# Mutations in a nanobody directed at a Nocardioides helix-turn-helix protein

The target is a helix-turn-helix protein from Nocardioides.

Target sequence: MDKADHGKRLKAAMASHGVSNEALADAIDVGKKTVYNWRAGHTMPSESDRAKLRDLLGAYDYAGDPVEAAVYRSELSEDRQHVVVGFYLRQLREQRAEEAS

Starting nanobody, numbered sequentially along the chain: QVQLQESGGGLVQPGGSLRLSCAASGSDIRDYNVGWYRQPPGKQREWVATISSSGNTYYADSVKGRFAISRDNAKNTVYLQMNDLKPEDTAVYYCNAKLGFDHSWGQGTQVTVSS

A model of the two together, with the target as the first chain:
Amino acid sequence: MDKADHGKRLKAAMASHGVSNEALADAIDVGKKTVYNWRAGHTMPSESDRAKLRDLLGAYDYAGDPVEAAVYRSELSEDRQHVVVGFYLRQLREQRAEEAS
Amino acid sequence: QVQLQESGGGLVQPGGSLRLSCAASGSDIRDYNVGWYRQPPGKQREWVATISSSGNTYYADSVKGRFAISRDNAKNTVYLQMNDLKPEDTAVYYCNAKLGFDHSWGQGTQVTVSS
Repeated sequence: MDKADHGKRLKAAMASHGVSNEALADAIDVGKKTVYNWRAGHTMPSESDRAKLRDLLGAYDYAGDPVEAAVYRSELSEDRQHVVVGFYLRQLREQRAEEAS
Repeated sequence: QVQLQESGGGLVQPGGSLRLSCAASGSDIRDYNVGWYRQPPGKQREWVATISSSGNTYYADSVKGRFAISRDNAKNTVYLQMNDLKPEDTAVYYCNAKLGFDHSWGQGTQVTVSS
């Protein structure tokens, strides 16, 4: 996962959880510029910081699914990309729950 | 899907305490990240606190040291203990449970801090 894709996923997860740049920086004890740089795709968080982000925001940085990756590289706007990925992952979860019963 | 029901709101004087409860049904609350949010009169909803599925807690700076989020797995319930309440804490408080894209909101409980 490159820095730009990570930054897009981080922005989406923060919006979904209603957590501002300042709130996130304070919650996980990092600088506001650090959060800005992660969101902008200029830098990657350390593994330690990434673990805190996953804990607070969920597995926002999941990169292994080829369908999800293809949607994020599509011509769709960022908001529409998140809608499509959300629907796809929900369908997979429901299918897996049905198979487990 | 998880269903959430808040309780414990009310009218309290400044400096007072309240404990909000978020009772879950339909799923095990341990699997979810559970957050408290509040909407002050005439303002946007804002994040207050989260307890992660791992048990770690996170707080907005405005409530650190005054509020404590906790979870009782046996009762399938998340609590928000609110101490040293101030008029600016007046809001409707909502709980939210998230597991991936599966999420639920409670209905909200009113907290009013007034002399």

All structures and effects on binding described here are computed rather than measured.

## 1. T50S and S52W

If the binder takes on T50S and S52W, its engagement with the target is predicted to be greatly impaired. In the starting design, binder T50 rests against target L56, while binder S52 hydrogen-bonds to target D55. The variant cannot be placed reliably, but serine removes a packing methyl group and tryptophan may crowd the target helix.

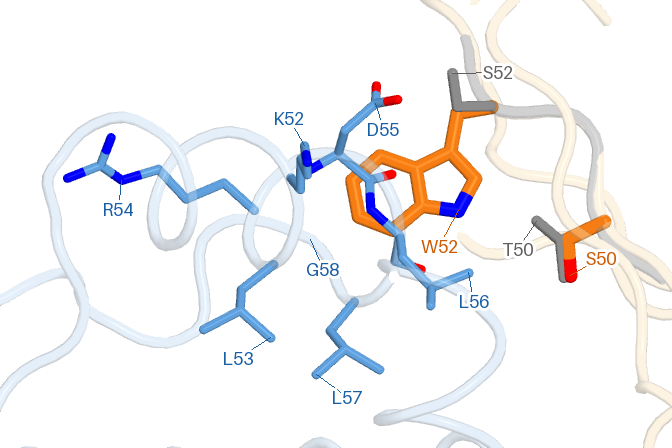
T50S and S52W on the earlier pose near target D55 and L56, with old side chains gray, new ones orange and target residues blue. Dashes in these pictures mark polar contacts in a single prediction; the text counts only contacts that most of the models share.

## 2. Y58V and K98N

Modelled binding after Y58V and K98N is much weaker. Binder Y58 covers target D55 and L56 and hydrogen-bonds to the aspartate, while binder K98 lies against target H17. No dependable pose emerges, though both replacements may be too short to reach these partners.

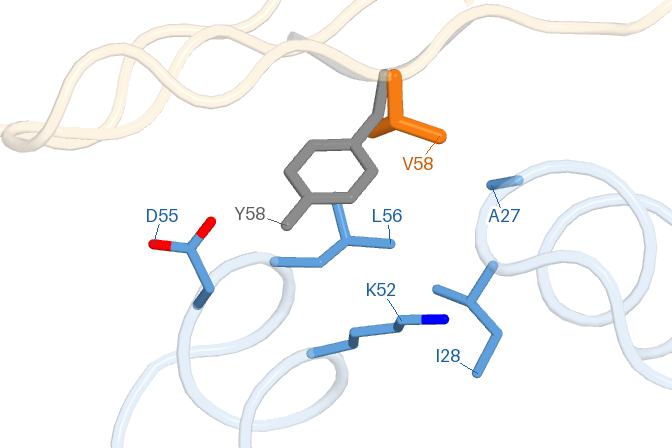
Y58V on the earlier pose, beside target K52, D55 and L56.

## 3. S52R and F101W

The S52R and F101W variant is predicted to associate far less readily than the running best. Arginine could in principle pair with target D55, and tryptophan could inherit the phenylalanine's contacts with target V85, G86 and L89. Either may be too bulky, but the complex is too uncertain to tell.

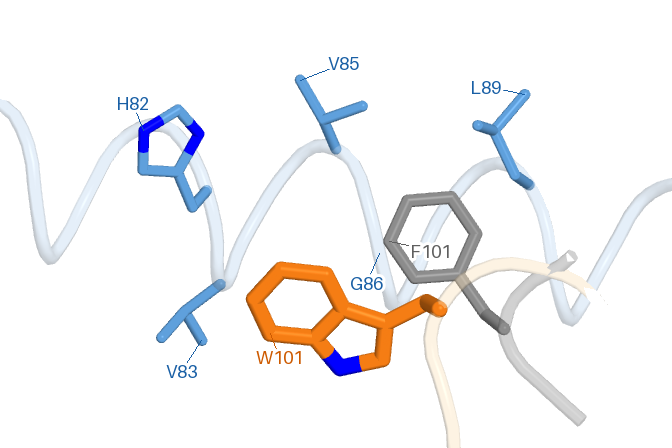
F101W on the earlier pose, near target V85, G86 and L89.

## 4. Y58T and F101Y

With Y58T and F101Y, computed binding goes down sharply. Threonine removes the ring over target D55 and L56, and tyrosine brings a hydroxyl toward the nonpolar patch around target V85. Without a trustworthy pose, these possible costs cannot be separated.

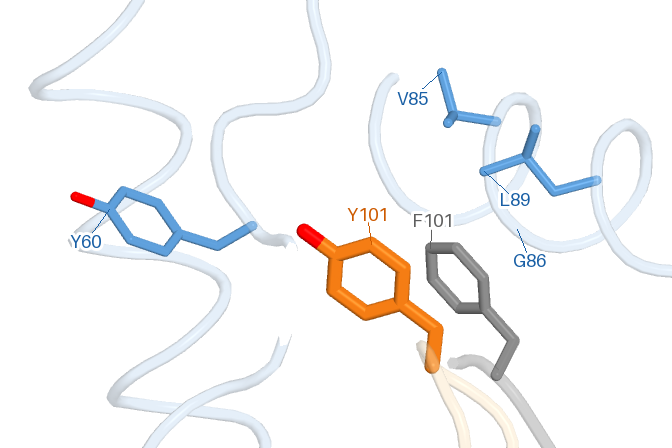
F101Y on the earlier pose, near target Y60, V85 and L89.

## 5. Y58F and D102S

Y58F and D102S are expected to leave the binder holding the target less tightly. Phenylalanine lacks the hydroxyl that bonds to target D55, and serine replaces an aspartate that only grazes target R93. The variant's placement is uncertain, as is the responsible mutation. The starting design remains the running best.

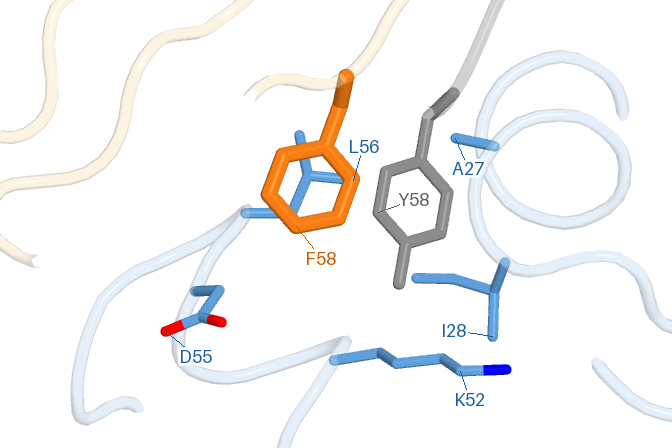
Y58F beside target I28, K52, D55 and L56.

## 6. K98F and F101I

If the binder acquires K98F and F101I, its predicted engagement is enhanced, and both are carried forward. Where the lysine meets only target H17, binder F98 also contacts target D55, L56, L57 and G58. Binder I101 leaves the patch around target V85 and merely brushes target A59.

The pose shifts, bringing binder W47 onto target L56 and binder Y58 onto target K52, while binder S52 loses its hydrogen bond to target D55. A ring bridging two parts of the target plausibly explains the gain, although this step does not isolate it.

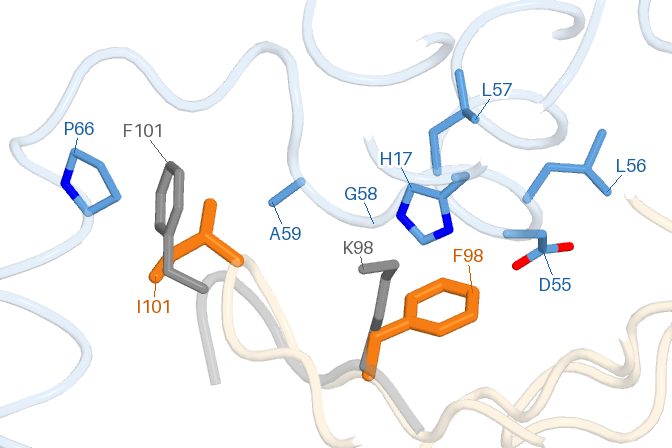
K98F and F101I near target H17 and D55 to A59, with the old binder laid onto the new pose.

## 7. Y58F

Predicted binding after Y58F alone is stronger, and the mutation is kept. The ring still lies against target I28, K52, D55 and L56, so the lost hydrogen bond to D55 appears dispensable here. Elsewhere, binder Y32 reaches target R93, and binder L99 forms a backbone-to-backbone hydrogen bond with target A59. The contrast with step 5 suggests that D102S or the different CDR3 loop matters there.

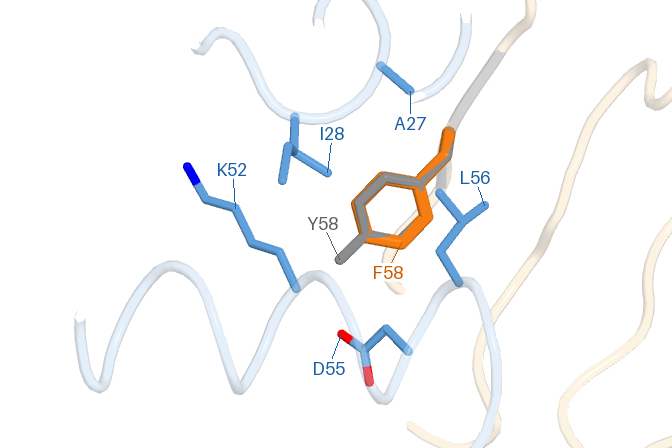
Y58F among target I28, K52, D55 and L56, with the old binder laid onto the new pose.

## 8. N56L and I101Q

The N56L and I101Q variant is modelled as associating far less readily than the running best. Leucine cannot reproduce the hydrogen bond from binder N56 to target D55. Glutamine makes binder position 101 polar, where isoleucine now sits against target V85 and G86. Either could contribute, and no reliable structure distinguishes them.

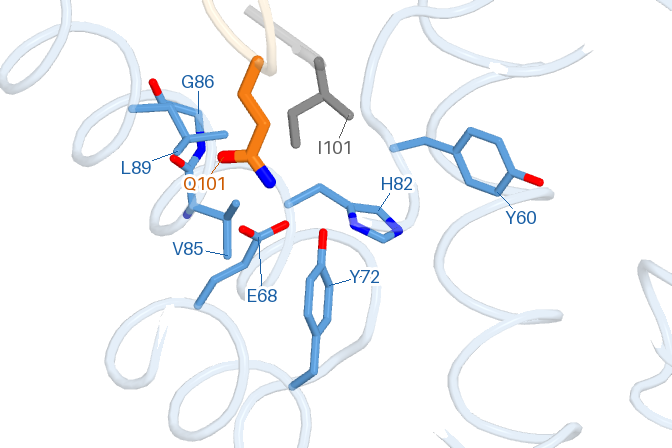
I101Q on the earlier pose, near target H82, V85 and G86.

## 9. N33S and F98K

With N33S and F98K, predicted binding falls steeply. Binder N33 hydrogen-bonds to the backbone of target R54 and D55, which serine may be too short to reach. Restoring lysine removes the ring that spans target H17 and L56 to G58. The variant has no convincing pose.

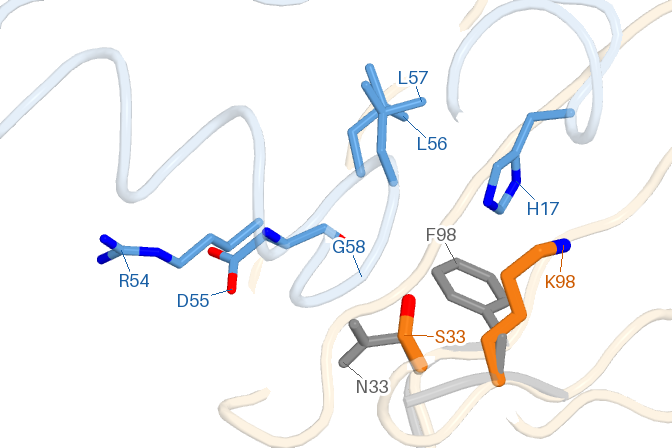
N33S and F98K on the earlier pose, near target H17 and R54 to G58.

## 10. N33S and D102Y

N33S and D102Y are expected to leave the binder attached much less tightly. Binder S33 loses the asparagine's bonds to the target backbone, while binder position 102 moves from target R90 to Y72, E78 and H82. The shifted pose gains a salt bridge from binder D31 to target R90, but puts binder R30 near that same positive charge and breaks the backbone bond to target A59. A second loss involving N33S suggests that the asparagine matters.

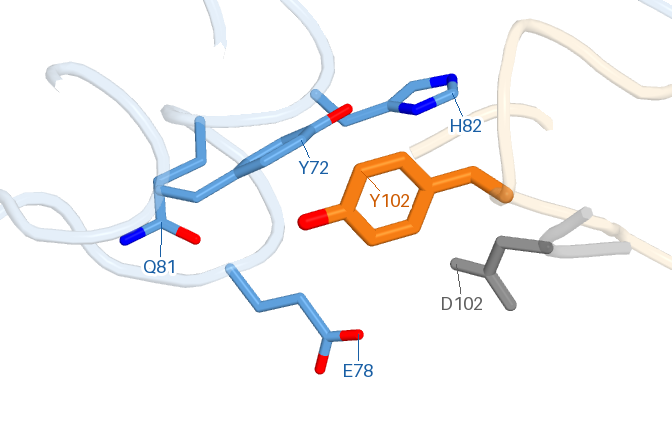
D102Y near target Y72, E78 and H82, with the old binder laid onto the new pose.

## 11. N56Y and G100F

If the binder takes on N56Y and G100F, its modelled engagement is impaired. Binder F100 gains packing against target A59 and L89, but binder Y56 loses the asparagine's hydrogen bond to target D55, and binder Y32 leaves target R93. The added nonpolar contact apparently fails to compensate.

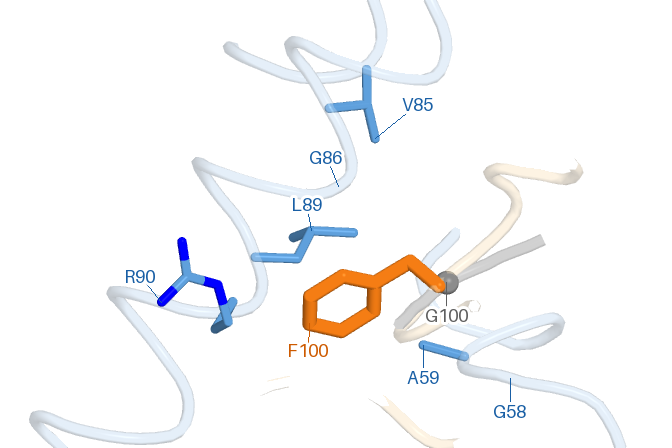
G100F near target A59 and L89, with the old binder laid onto the new pose.

## 12. F98S

Computed binding after F98S is far weaker. Serine is too small to cover target H17, L56, L57 and G58 as phenylalanine does, and the variant finds no well-defined placement. This single mutation supports a central role for the ring at binder position 98.

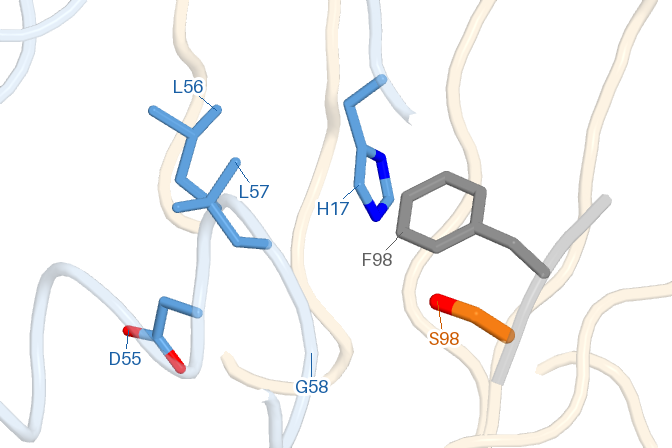
F98S beside target H17, L56, L57 and G58.

## 13. G100V and D102V

The G100V and D102V variant is predicted to associate more readily than the running best, and replaces it. Binder V100, like the glycine, only skims target L57 to A59. As the pose shifts, binder position 102 leaves target R90, rests against target H17 and hydrogen-bonds through its backbone to target S16, taking over partners from binder H103. Binder I101 also meets target A13. The gain may reflect this rearrangement of CDR3.

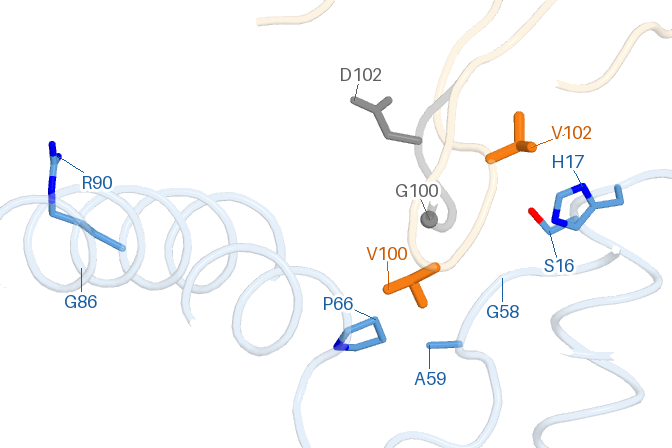
G100V and D102V near target S16, H17, G58 and A59.

## 14. N33M and V102T

With N33M and V102T, modelled binding drops greatly. Methionine touches target L56 and L57 but cannot replace the asparagine's hydrogen bonds, and threonine keeps no lasting contact. In the altered pose, binder W47 loses its backbone bond to target G18, and binder F98 leaves target L56. Nonpolar packing seems a poor substitute for the amide at binder position 33.

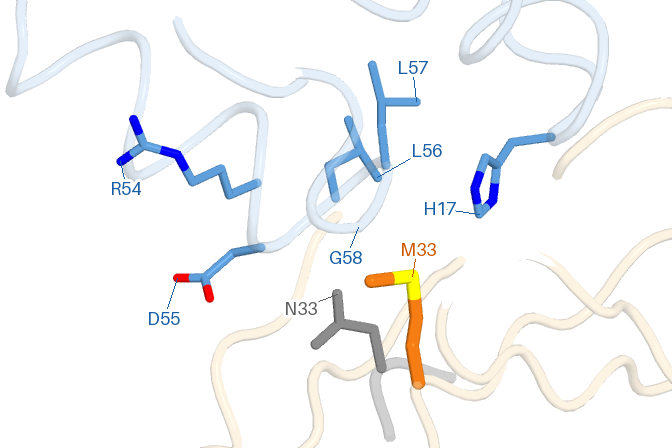
N33M beside target R54, D55, L56 and L57.

## 15. Y32R, F58Y, Y59L and I101D

Y32R, F58Y, Y59L and I101D are expected to leave the binder holding the target more tightly, and all four are carried forward. Binder R32 hydrogen-bonds to target H82, where the tyrosine has no stable partner. Binder Y58 keeps the ring's packing and regains the bond to target D55. Binder D101 trades packing against target A13 for hydrogen bonds to target S16 and H17, both suitable donors for a carboxylate.

Binder L59 makes no persistent contact. The new polar interactions probably underlie the gain, but none can be credited alone, especially as step 7 favors removing the same hydroxyl at binder position 58.

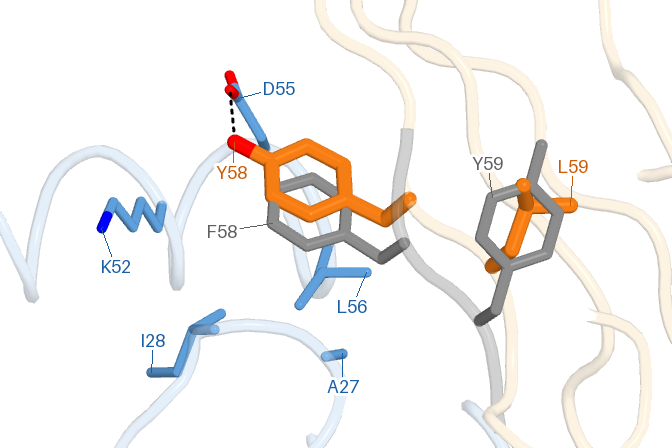
F58Y and Y59L near target A27, I28, K52, D55 and L56.

## 16. D101S and V102T

If the binder adopts D101S and V102T, its predicted engagement is impaired. Serine loses the hydrogen bonds to target S16 and H17, and threonine, although shaped like valine, only grazes those residues. This end of the target helix appears to prefer the carboxylate with a nonpolar neighbor.

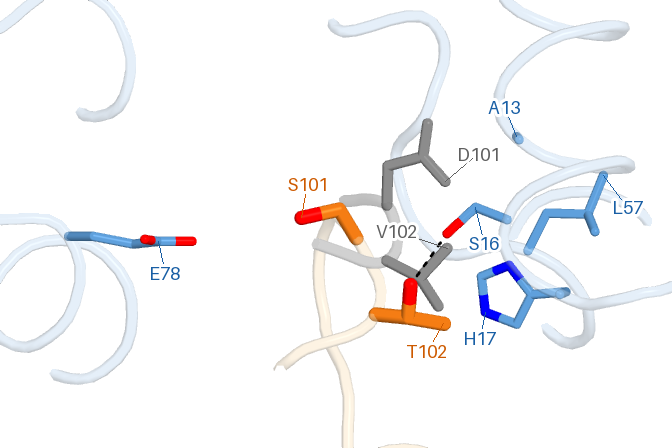
D101S and V102T near target A13, S16 and H17.

## 17. T50I, L99F, V100L and D101L

Modelled binding after T50I, L99F, V100L and D101L is much weaker. Binder L100 reaches target L89, but binder I50 scarcely meets target L56, binder F99 loses the backbone bond to target A59, and binder L101 gives up target S16 and H17. The shifted pose also breaks bonds to the backbone of target G18 and R54. Extra hydrophobic bulk seems to displace a specific polar network.

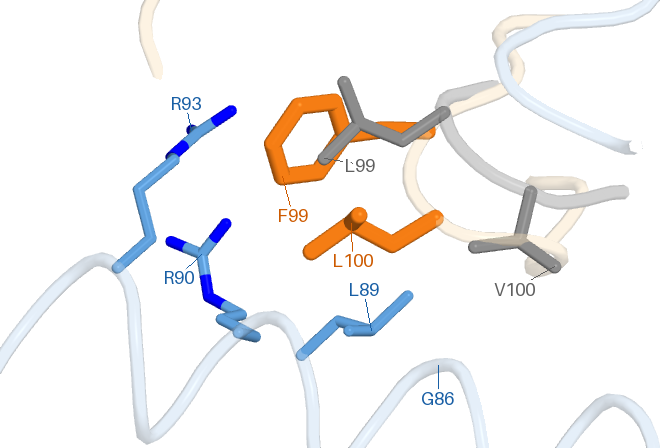
L99F and V100L near target L89, R90 and R93, with the old binder laid onto the new pose.

## 18. G26S and Y58W

The G26S and Y58W variant is predicted to associate about as readily as the running best, which is retained. Tryptophan preserves the tyrosine's packing and hydrogen bond to target D55, and also reaches target A27. Binder position 26 loses only a marginal contact with target D79. The larger ring appears tolerated, without clear benefit.

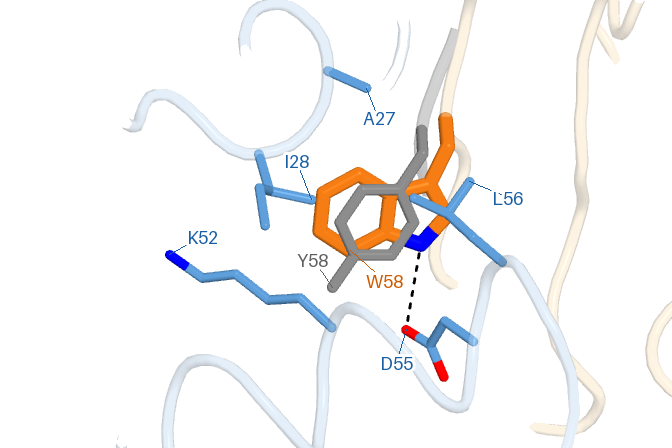
Y58W among target A27, I28, K52, D55 and L56.

## 19. S27N, Y58R, D101N and V102I

With S27N, Y58R, D101N and V102I, computed binding goes down sharply. Binder R58 forms a salt bridge with target D55 but abandons target I28 and L56. Binder N101 and I102 both leave target S16 and H17, the isoleucine moving to target H82, while binder position 27 stays peripheral. The charge pair apparently cannot offset these losses.

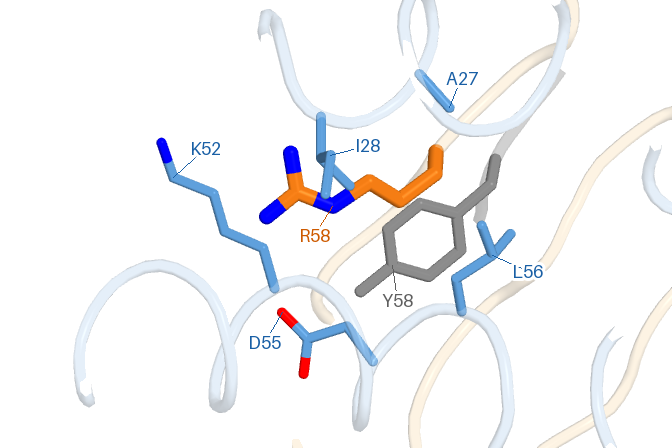
Y58R beside target I28, K52, D55 and L56.

## The final design and the target's preferences

The overall best is the design from step 15, which has a confidently modelled interface and is predicted to bind far better than the start. It carries Y32R, Y59L, K98F, G100V, F101D and D102V.

Final sequence: QVQLQESGGGLVQPGGSLRLSCAASGSDIRDRNVGWYRQPPGKQREWVATISSSGNTYLADSVKGRFAISRDNAKNTVYLQMNDLKPEDTAVYYCNAFLVDVHSWGQGTQVTVSS

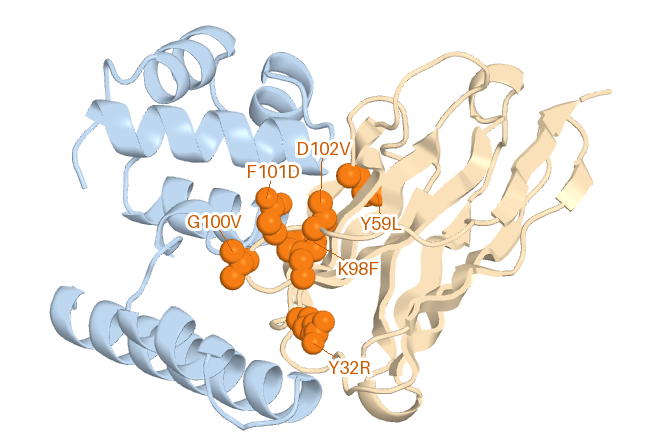
The final complex, with the target pale blue, the binder pale orange and side chains that differ from the start as orange spheres.

The predictions favor two aromatic anchors around target L56. One is phenylalanine at binder position 98, spanning target H17 and L56 to G58. The other is a ring at binder position 58, where tyrosine, phenylalanine and tryptophan each serve in a suitable background. Binder Y37 and W47, never mutated here, add framework contacts.

Around these anchors, the favored design keeps small T50 and S52, with N33 bonding to the backbone of target R54 and D55, and binder N56 to the D55 side chain. Binder D101 and V102 present a carboxylate and a compact nonpolar group to target S16 and H17. Binder R32 reaches target H82, and the backbone of binder L99 pairs with target A59.

The predictions disfavor removing either anchoring ring, replacing either asparagine, enlarging binder position 52, or trading hydrogen bonds for hydrophobic bulk. Only binder positions 58 and 98 are probed by single mutations, so the other preferences remain inferences from combined changes.